# Reading the interface between a minibinder and VraR

The target is the response regulator protein VraR.

Target sequence: MRTVHSGTAVVAASATRELFEHFGAAGSGRETPAEFATLTDREREIFHHAARGLSNTEIARAEFLSEATVKTHISRTLGKLGLRDRVQLVVYAYENGLVA

Starting binder sequence: SPPSDRQLARIGVDLAMYLAPGYERSGIAPPRLLELFKIMLRAYEEYGFEADPEDVRSLREAIARLERRVAQ

Structure prediction before any mutation:
Amino acid sequence: MRTVHSGTAVVAASATRELFEHFGAAGSGRETPAEFATLTDREREIFHHAARGLSNTEIARAEFLSEATVKTHISRTLGKLGLRDRVQLVVYAYENGLVA
Amino acid sequence: SPPSDRQLARIGVDLAMYLAPGYERSGIAPPRLLELFKIMLRAYEEYGFEADPEDVRSLREAIARLERRVAQ
């Protein structure tokens, strides 16, 4: 079998999956946290994109928004959830079974 | 659709920087954690992902501490 020299992204993606195992599997049937219910539909859409690792540019493209508008939505979402940054958002999504 | 390898790499870099200040609580054996953090630091450097300088510093410090621990 021929070993193809993989790019950094392939190696890092594999390592990322291993790190996720240490946050636990997203549990189907987990209760949605009360603060999550305060998100608007738009904020919830932005939350799910951010939790999947999309950049602000990628989110702006997917939702037909400016990057400035995406930044505003992310900031409001973080504030409503009591989270400091996008890393905490990703952790929050995994811990609460909110990852798609 | 599932995240691309590049999107997963960015998530992994973010997670490594999140774990770095309290890496001992991760539950991952130190030699393996060191390898995972090094992979993520390399990805950060190669792709130029934006990151808070304090988070980058924390990751580099965690790697240095893990290197000393593994060498013992």

All structures and outcomes here are computed rather than measured, and real binding may differ.

## Charged side chains near target E18 and R86

The first mutant is R32H, in binder helix 2, where arginine forms a salt bridge with target E18. It is predicted to engage VraR about as strongly as the reference, meaning the best design so far, and is set aside. Histidine hydrogen-bonds to E18, perhaps compensating for the lost bridge.

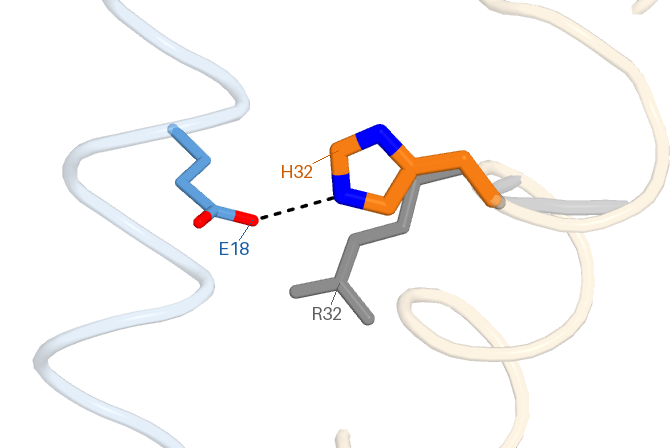
R32H beside target E18, with the old side chain gray, the new one orange and target residues blue. Throughout, dashed lines are the polar contacts of just the one model drawn; the text goes by what most predictions agree on, which may be fewer bonds.

R10K replaces a helix 1 arginine lying near the similarly charged target R86. Next to the reference, this mutant is modelled to bind about equally well. Lysine keeps the positive charge, finds no steady partner and is not adopted.

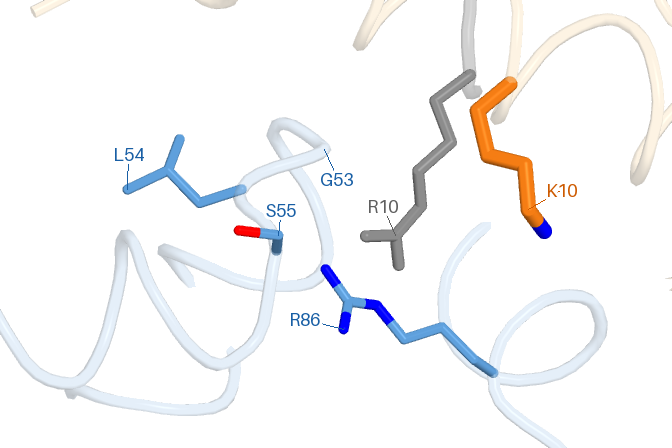
R10K with target G53, L54, S55 and R86.

## The target-facing sides of helices 1 and 2

P2D/A43Q changes a loop proline with no stable target contact and a helix 2 alanine that grazes target T8 and A12. Predicted binding is far weaker. The mutant cannot be placed reliably on VraR, so crowding by the larger glutamine is only a guess.

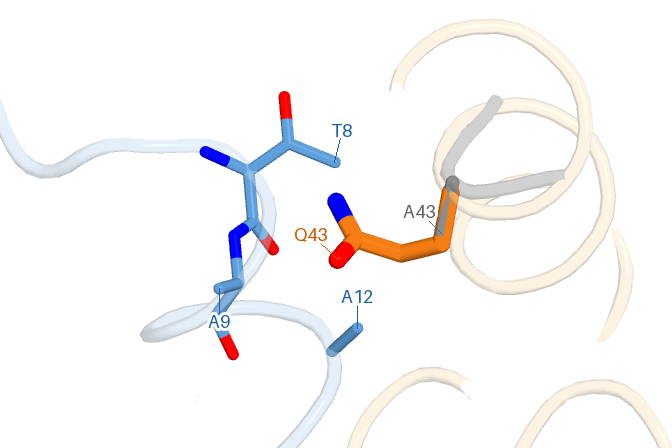
A43Q laid onto the reference pose, with target T8, A9 and A12.

D14M replaces a helix 1 aspartate resting against target V87. Judged against the reference, it improves predicted binding, and this mutant becomes the new reference. Methionine reaches target G53, R86 and V90, while binder D5 gains a salt bridge to target R17. A flexible nonpolar chain probably suits this valine-lined patch better than a carboxylate, which is costly to withdraw from water.

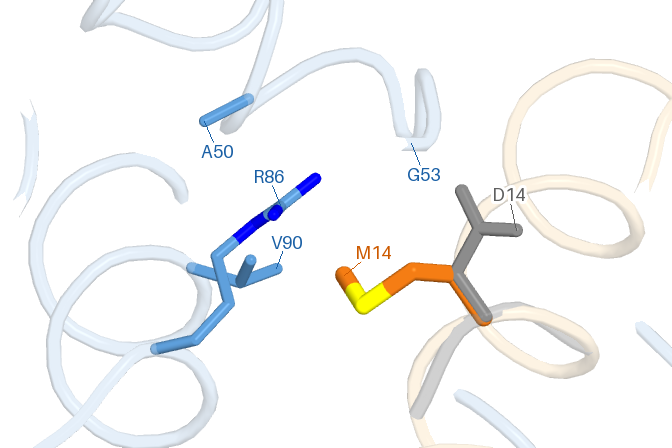
D14M with target A50, G53, R86 and V90, the old binder laid onto the new pose.

M17I alters a helix 1 residue with no lasting target contact. The mutant is expected to engage VraR about as strongly as the reference, which stays. Isoleucine also finds no partner, suggesting that this position lies outside the interface.

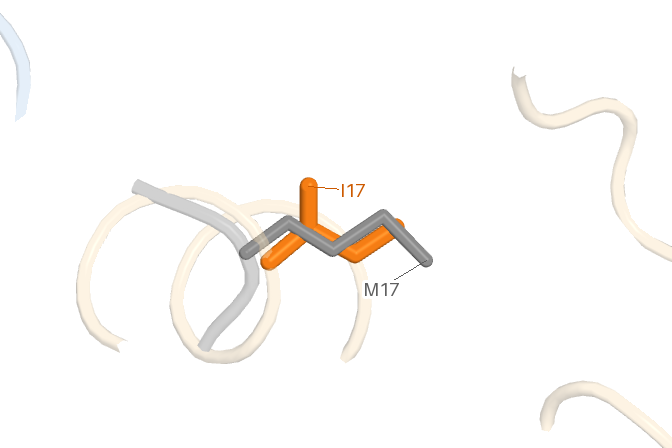
M17I, with no target residue close enough to draw.

## Around target E18, F23 and G53

R32D reverses the charge of the arginine paired with target E18. Modelled binding is about equal, and the reference stands. Aspartate makes no steady contact; together with R32H, this suggests that the salt bridge contributes little, as is common for exposed ion pairs.

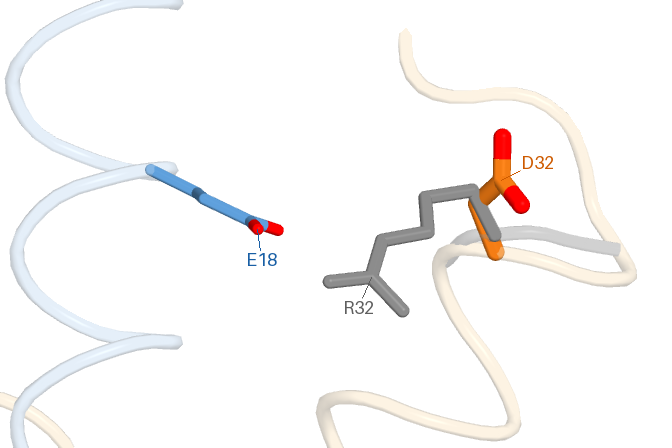
R32D beside target E18.

R6E/L19I changes two helix 1 residues: an arginine that brushes target A9 and a leucine lying against target F23 and V87. The mutant is predicted to bind about as strongly and is not kept. Glutamate still skims A9, and isoleucine retains F23 but loses V87, apparently at little cost.

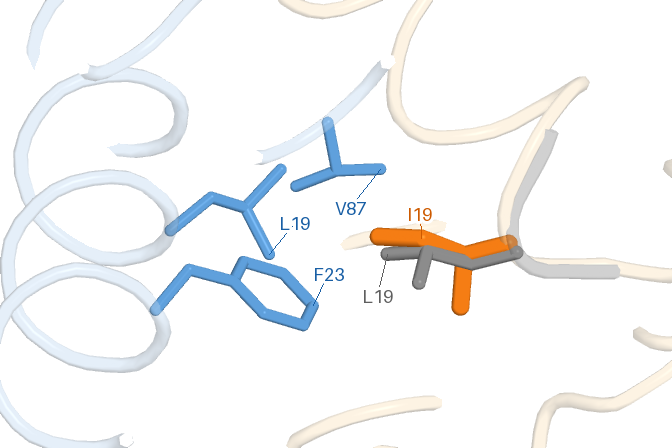
Binder L19I with the target's L19, F23 and V87.

R10P replaces the helix 1 arginine, which now rests on target G53 and L54. Judged against the reference, it diminishes predicted binding. Proline holds neither contact, and binder L15 loses target V87. Since lysine was tolerated here earlier, the cause may be proline's missing backbone amide hydrogen, which disrupts helices, as well as the lost packing.

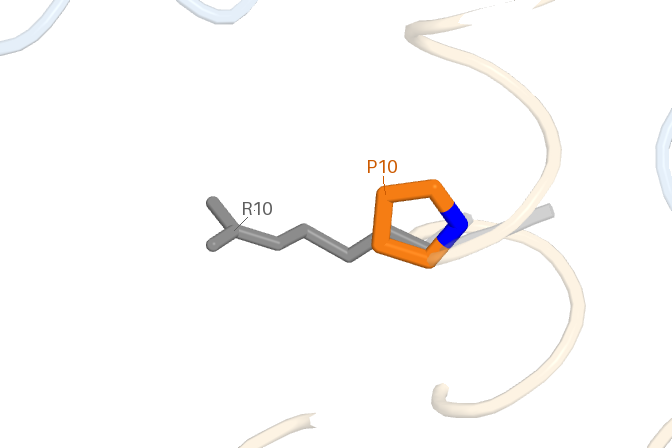
R10P, the old binder laid onto the new pose, with no target residue close enough to draw.

## Helix 1 and the end of helix 2

A9S/Y47L changes a helix 1 alanine that lightly touches target A12 and T16, and a helix 2 tyrosine covering target T8 and A9. The mutant is computed to engage VraR about as strongly as the reference, and neither replacement is retained. Serine hydrogen-bonds to the backbone of target A9, while leucine keeps the tyrosine's partners and adds target H5. Packing lost by binder L8 and E46 may offset these gains.

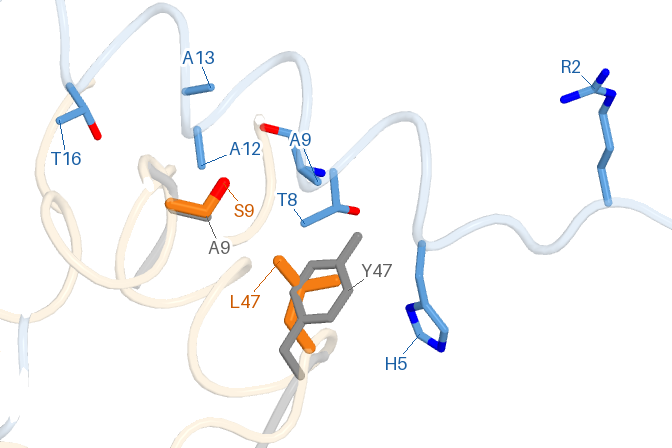
A9S/Y47L with target H5, T8, A9, A12 and T16.

L19F/E50R alters the leucine against target F23 and V87, and a loop glutamate that lies against target E58 and forms a salt bridge with target R61. Next to the reference, the mutant is predicted to bind worse. Phenylalanine keeps the same partners, while arginine still touches E58 but faces R61 with a like charge. That repulsion may contribute, though binder D5 also loses its salt bridge and neither replacement is tested alone.

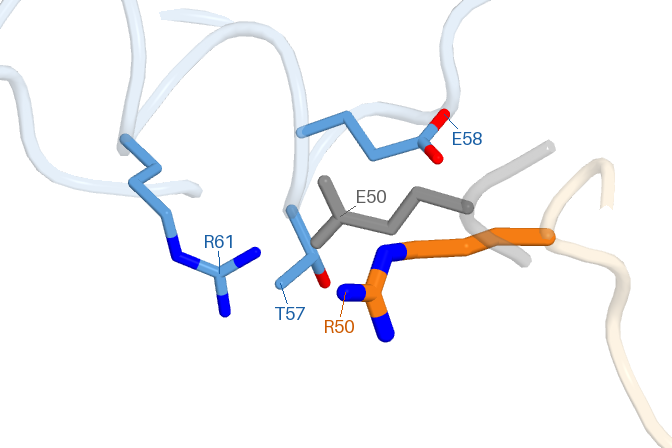
E50R with target T57, E58 and R61.

Y18G/Y47F replaces two tyrosines, one in helix 1 against target R86 and V87, the other over target T8 and A9. The mutant is expected to bind more strongly and becomes the reference. The glycine backbone hydrogen-bonds to target Q88, and phenylalanine keeps T8 and A9. Binder L8 gains target F20, binder I11 gains target Y94, and binder R10 hydrogen-bonds to the backbone of target G53. Removing a bulky ring may let helix 1 settle differently, but the credit belongs to the pair.

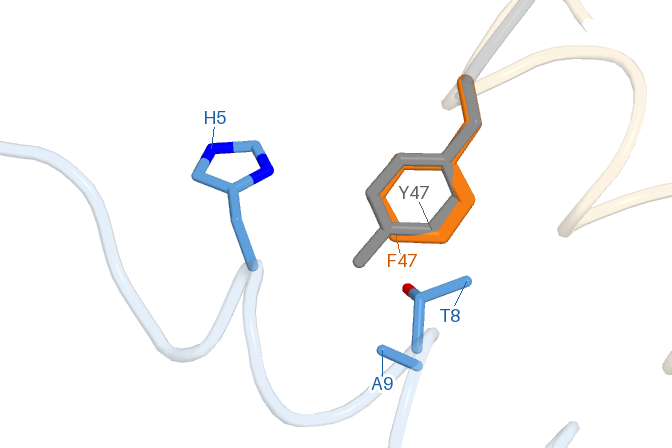
Y47F with target H5, T8 and A9, the old binder laid onto the new pose.

G27N/F47Y changes a loop glycine that grazes target H22 and restores the hydroxyl on the ring over target T8 and A9. Judged against the reference, it reduces modelled binding. Tyrosine adds target V4, but the contacts just gained by binder L8, R10 and I11 disappear. This fits a preference for phenylalanine, although losing a flexible loop glycine could equally be responsible.

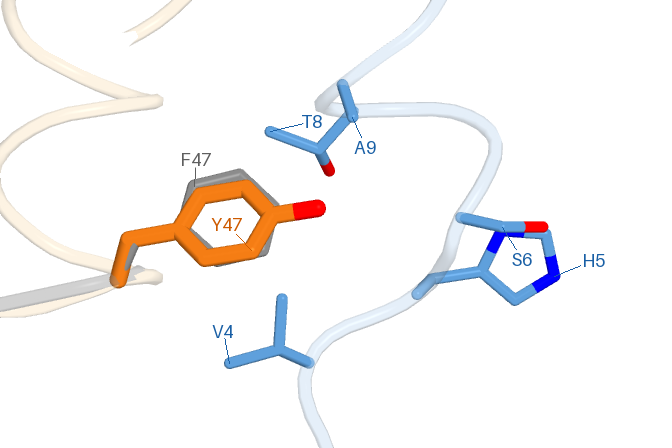
F47Y with target V4, T8 and A9, the old binder laid onto the new pose.

## Helix 1 against target F20 and R52

L8G/I11M replaces a leucine nestled against target A13, T16 and F20, and an isoleucine touching target F20, R52 and Y94. The mutant is predicted to engage VraR far less strongly than the reference. Glycine keeps only the backbone hydrogen bond to T16, methionine meets T16, F20 and R52, and binder D5 loses its salt bridge. Glycine plausibly costs both packing and helix stability, though the longer methionine may also fit poorly.

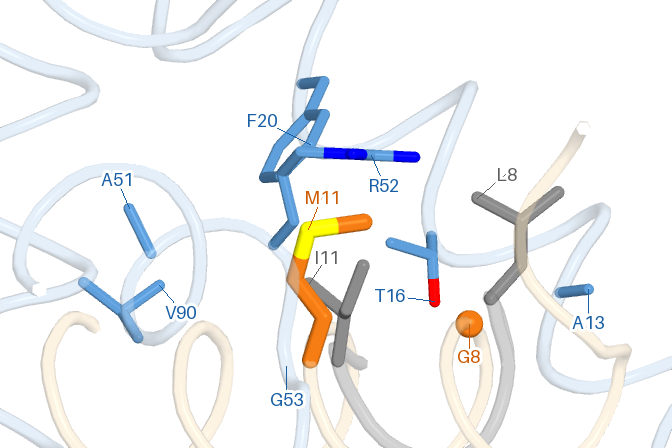
L8G/I11M with target A13, T16, F20 and R52.

I11A shortens that same isoleucine, which lies against target F20, R52 and Y94. This mutant is modelled to bind far better and becomes the reference. Alanine touches only R52, yet binder P3 now reaches R52 too, and binder Q7 meets target L54 and hydrogen-bonds to target E58. Binder G18 loses its hydrogen bond, and binder L19 loses target F23 and V91. A smaller side chain probably lets the start of helix 1 approach more closely, outweighing these losses.

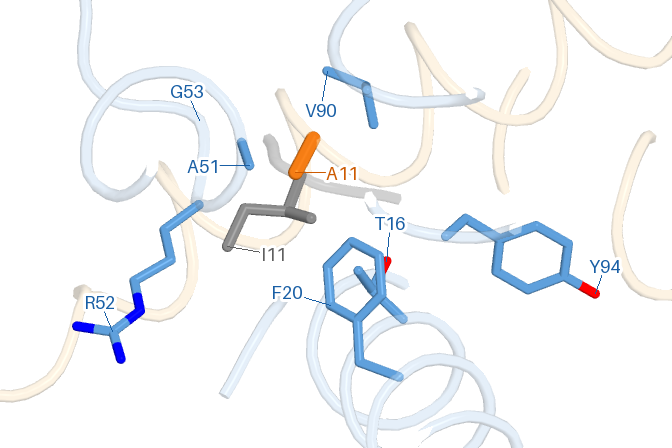
I11A with target F20, A51, R52, G53 and Y94.

## Nonpolar contacts on both helices

I39L replaces a helix 2 isoleucine resting on target V11 and A12. The mutant is expected to bind about as strongly, so the reference stays. Leucine, similar in size and character, keeps both partners, which may explain the tie even though binder M40 loses target A15 and T16.

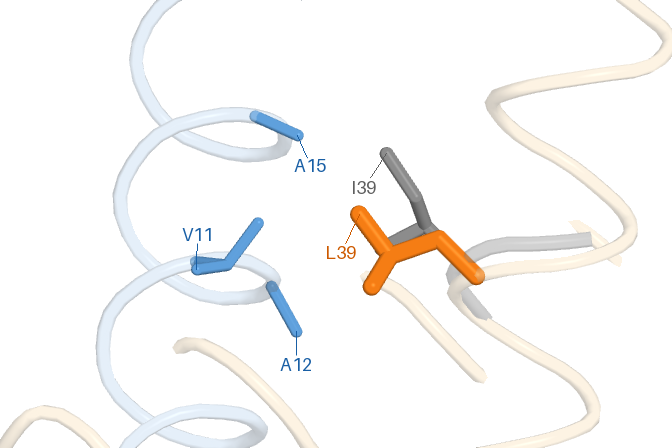
I39L with target V11, A12 and A15.

L15P replaces a helix 1 leucine surrounded by target L19, F20, V90, V91 and Y94. Judged against the reference, it greatly diminishes predicted binding. No trustworthy bound arrangement emerges, but proline likely both vacates this hydrophobic site and distorts the helix.

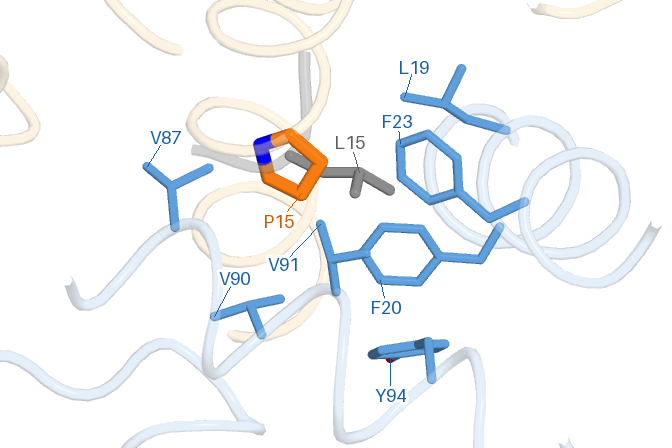
L15P with target L19, F20, V90, V91 and Y94.

## What VraR wants from a binder

The best design overall carries I11A/D14M/Y18G/Y47F and is predicted to bind far better than the starting design, with a confidently modelled interface.

Final binder sequence: SPPSDRQLARAGVMLAMGLAPGYERSGIAPPRLLELFKIMLRAYEEFGFEADPEDVRSLREAIARLERRVAQ

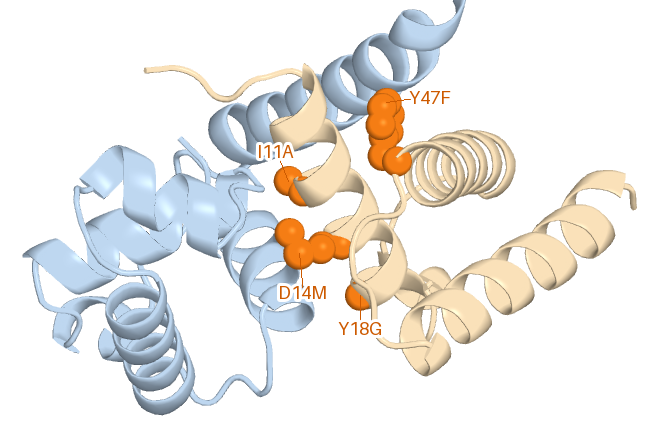
The final complex, with VraR pale blue, the binder pale orange and the side chains that differ from the start as orange spheres.

The predictions favor a nonpolar face on binder helix 1: L8 against target A13 and F20, M14 against target R86, V87 and V90, and L15 in the cluster around target F20 and Y94. Size matters too, since alanine is strongly favored over isoleucine at binder position 11. Polar contacts border this face, linking binder D5 to target R17, and binder Q7 and R10 to target E58.

On helix 2, binder L36, I39, M40 and F47 supply nonpolar contacts along the target helix from T8 to L19. Binder G18 and F47 are supported only as a pair, while positions 17, 32 and 39 tolerate the replacements tried.

The predictions argue against proline within helix 1 and aspartate at binder position 14. More tentatively, because each comes from a double mutant, they discourage glycine at binder position 8, glutamine at 43 and arginine at 50.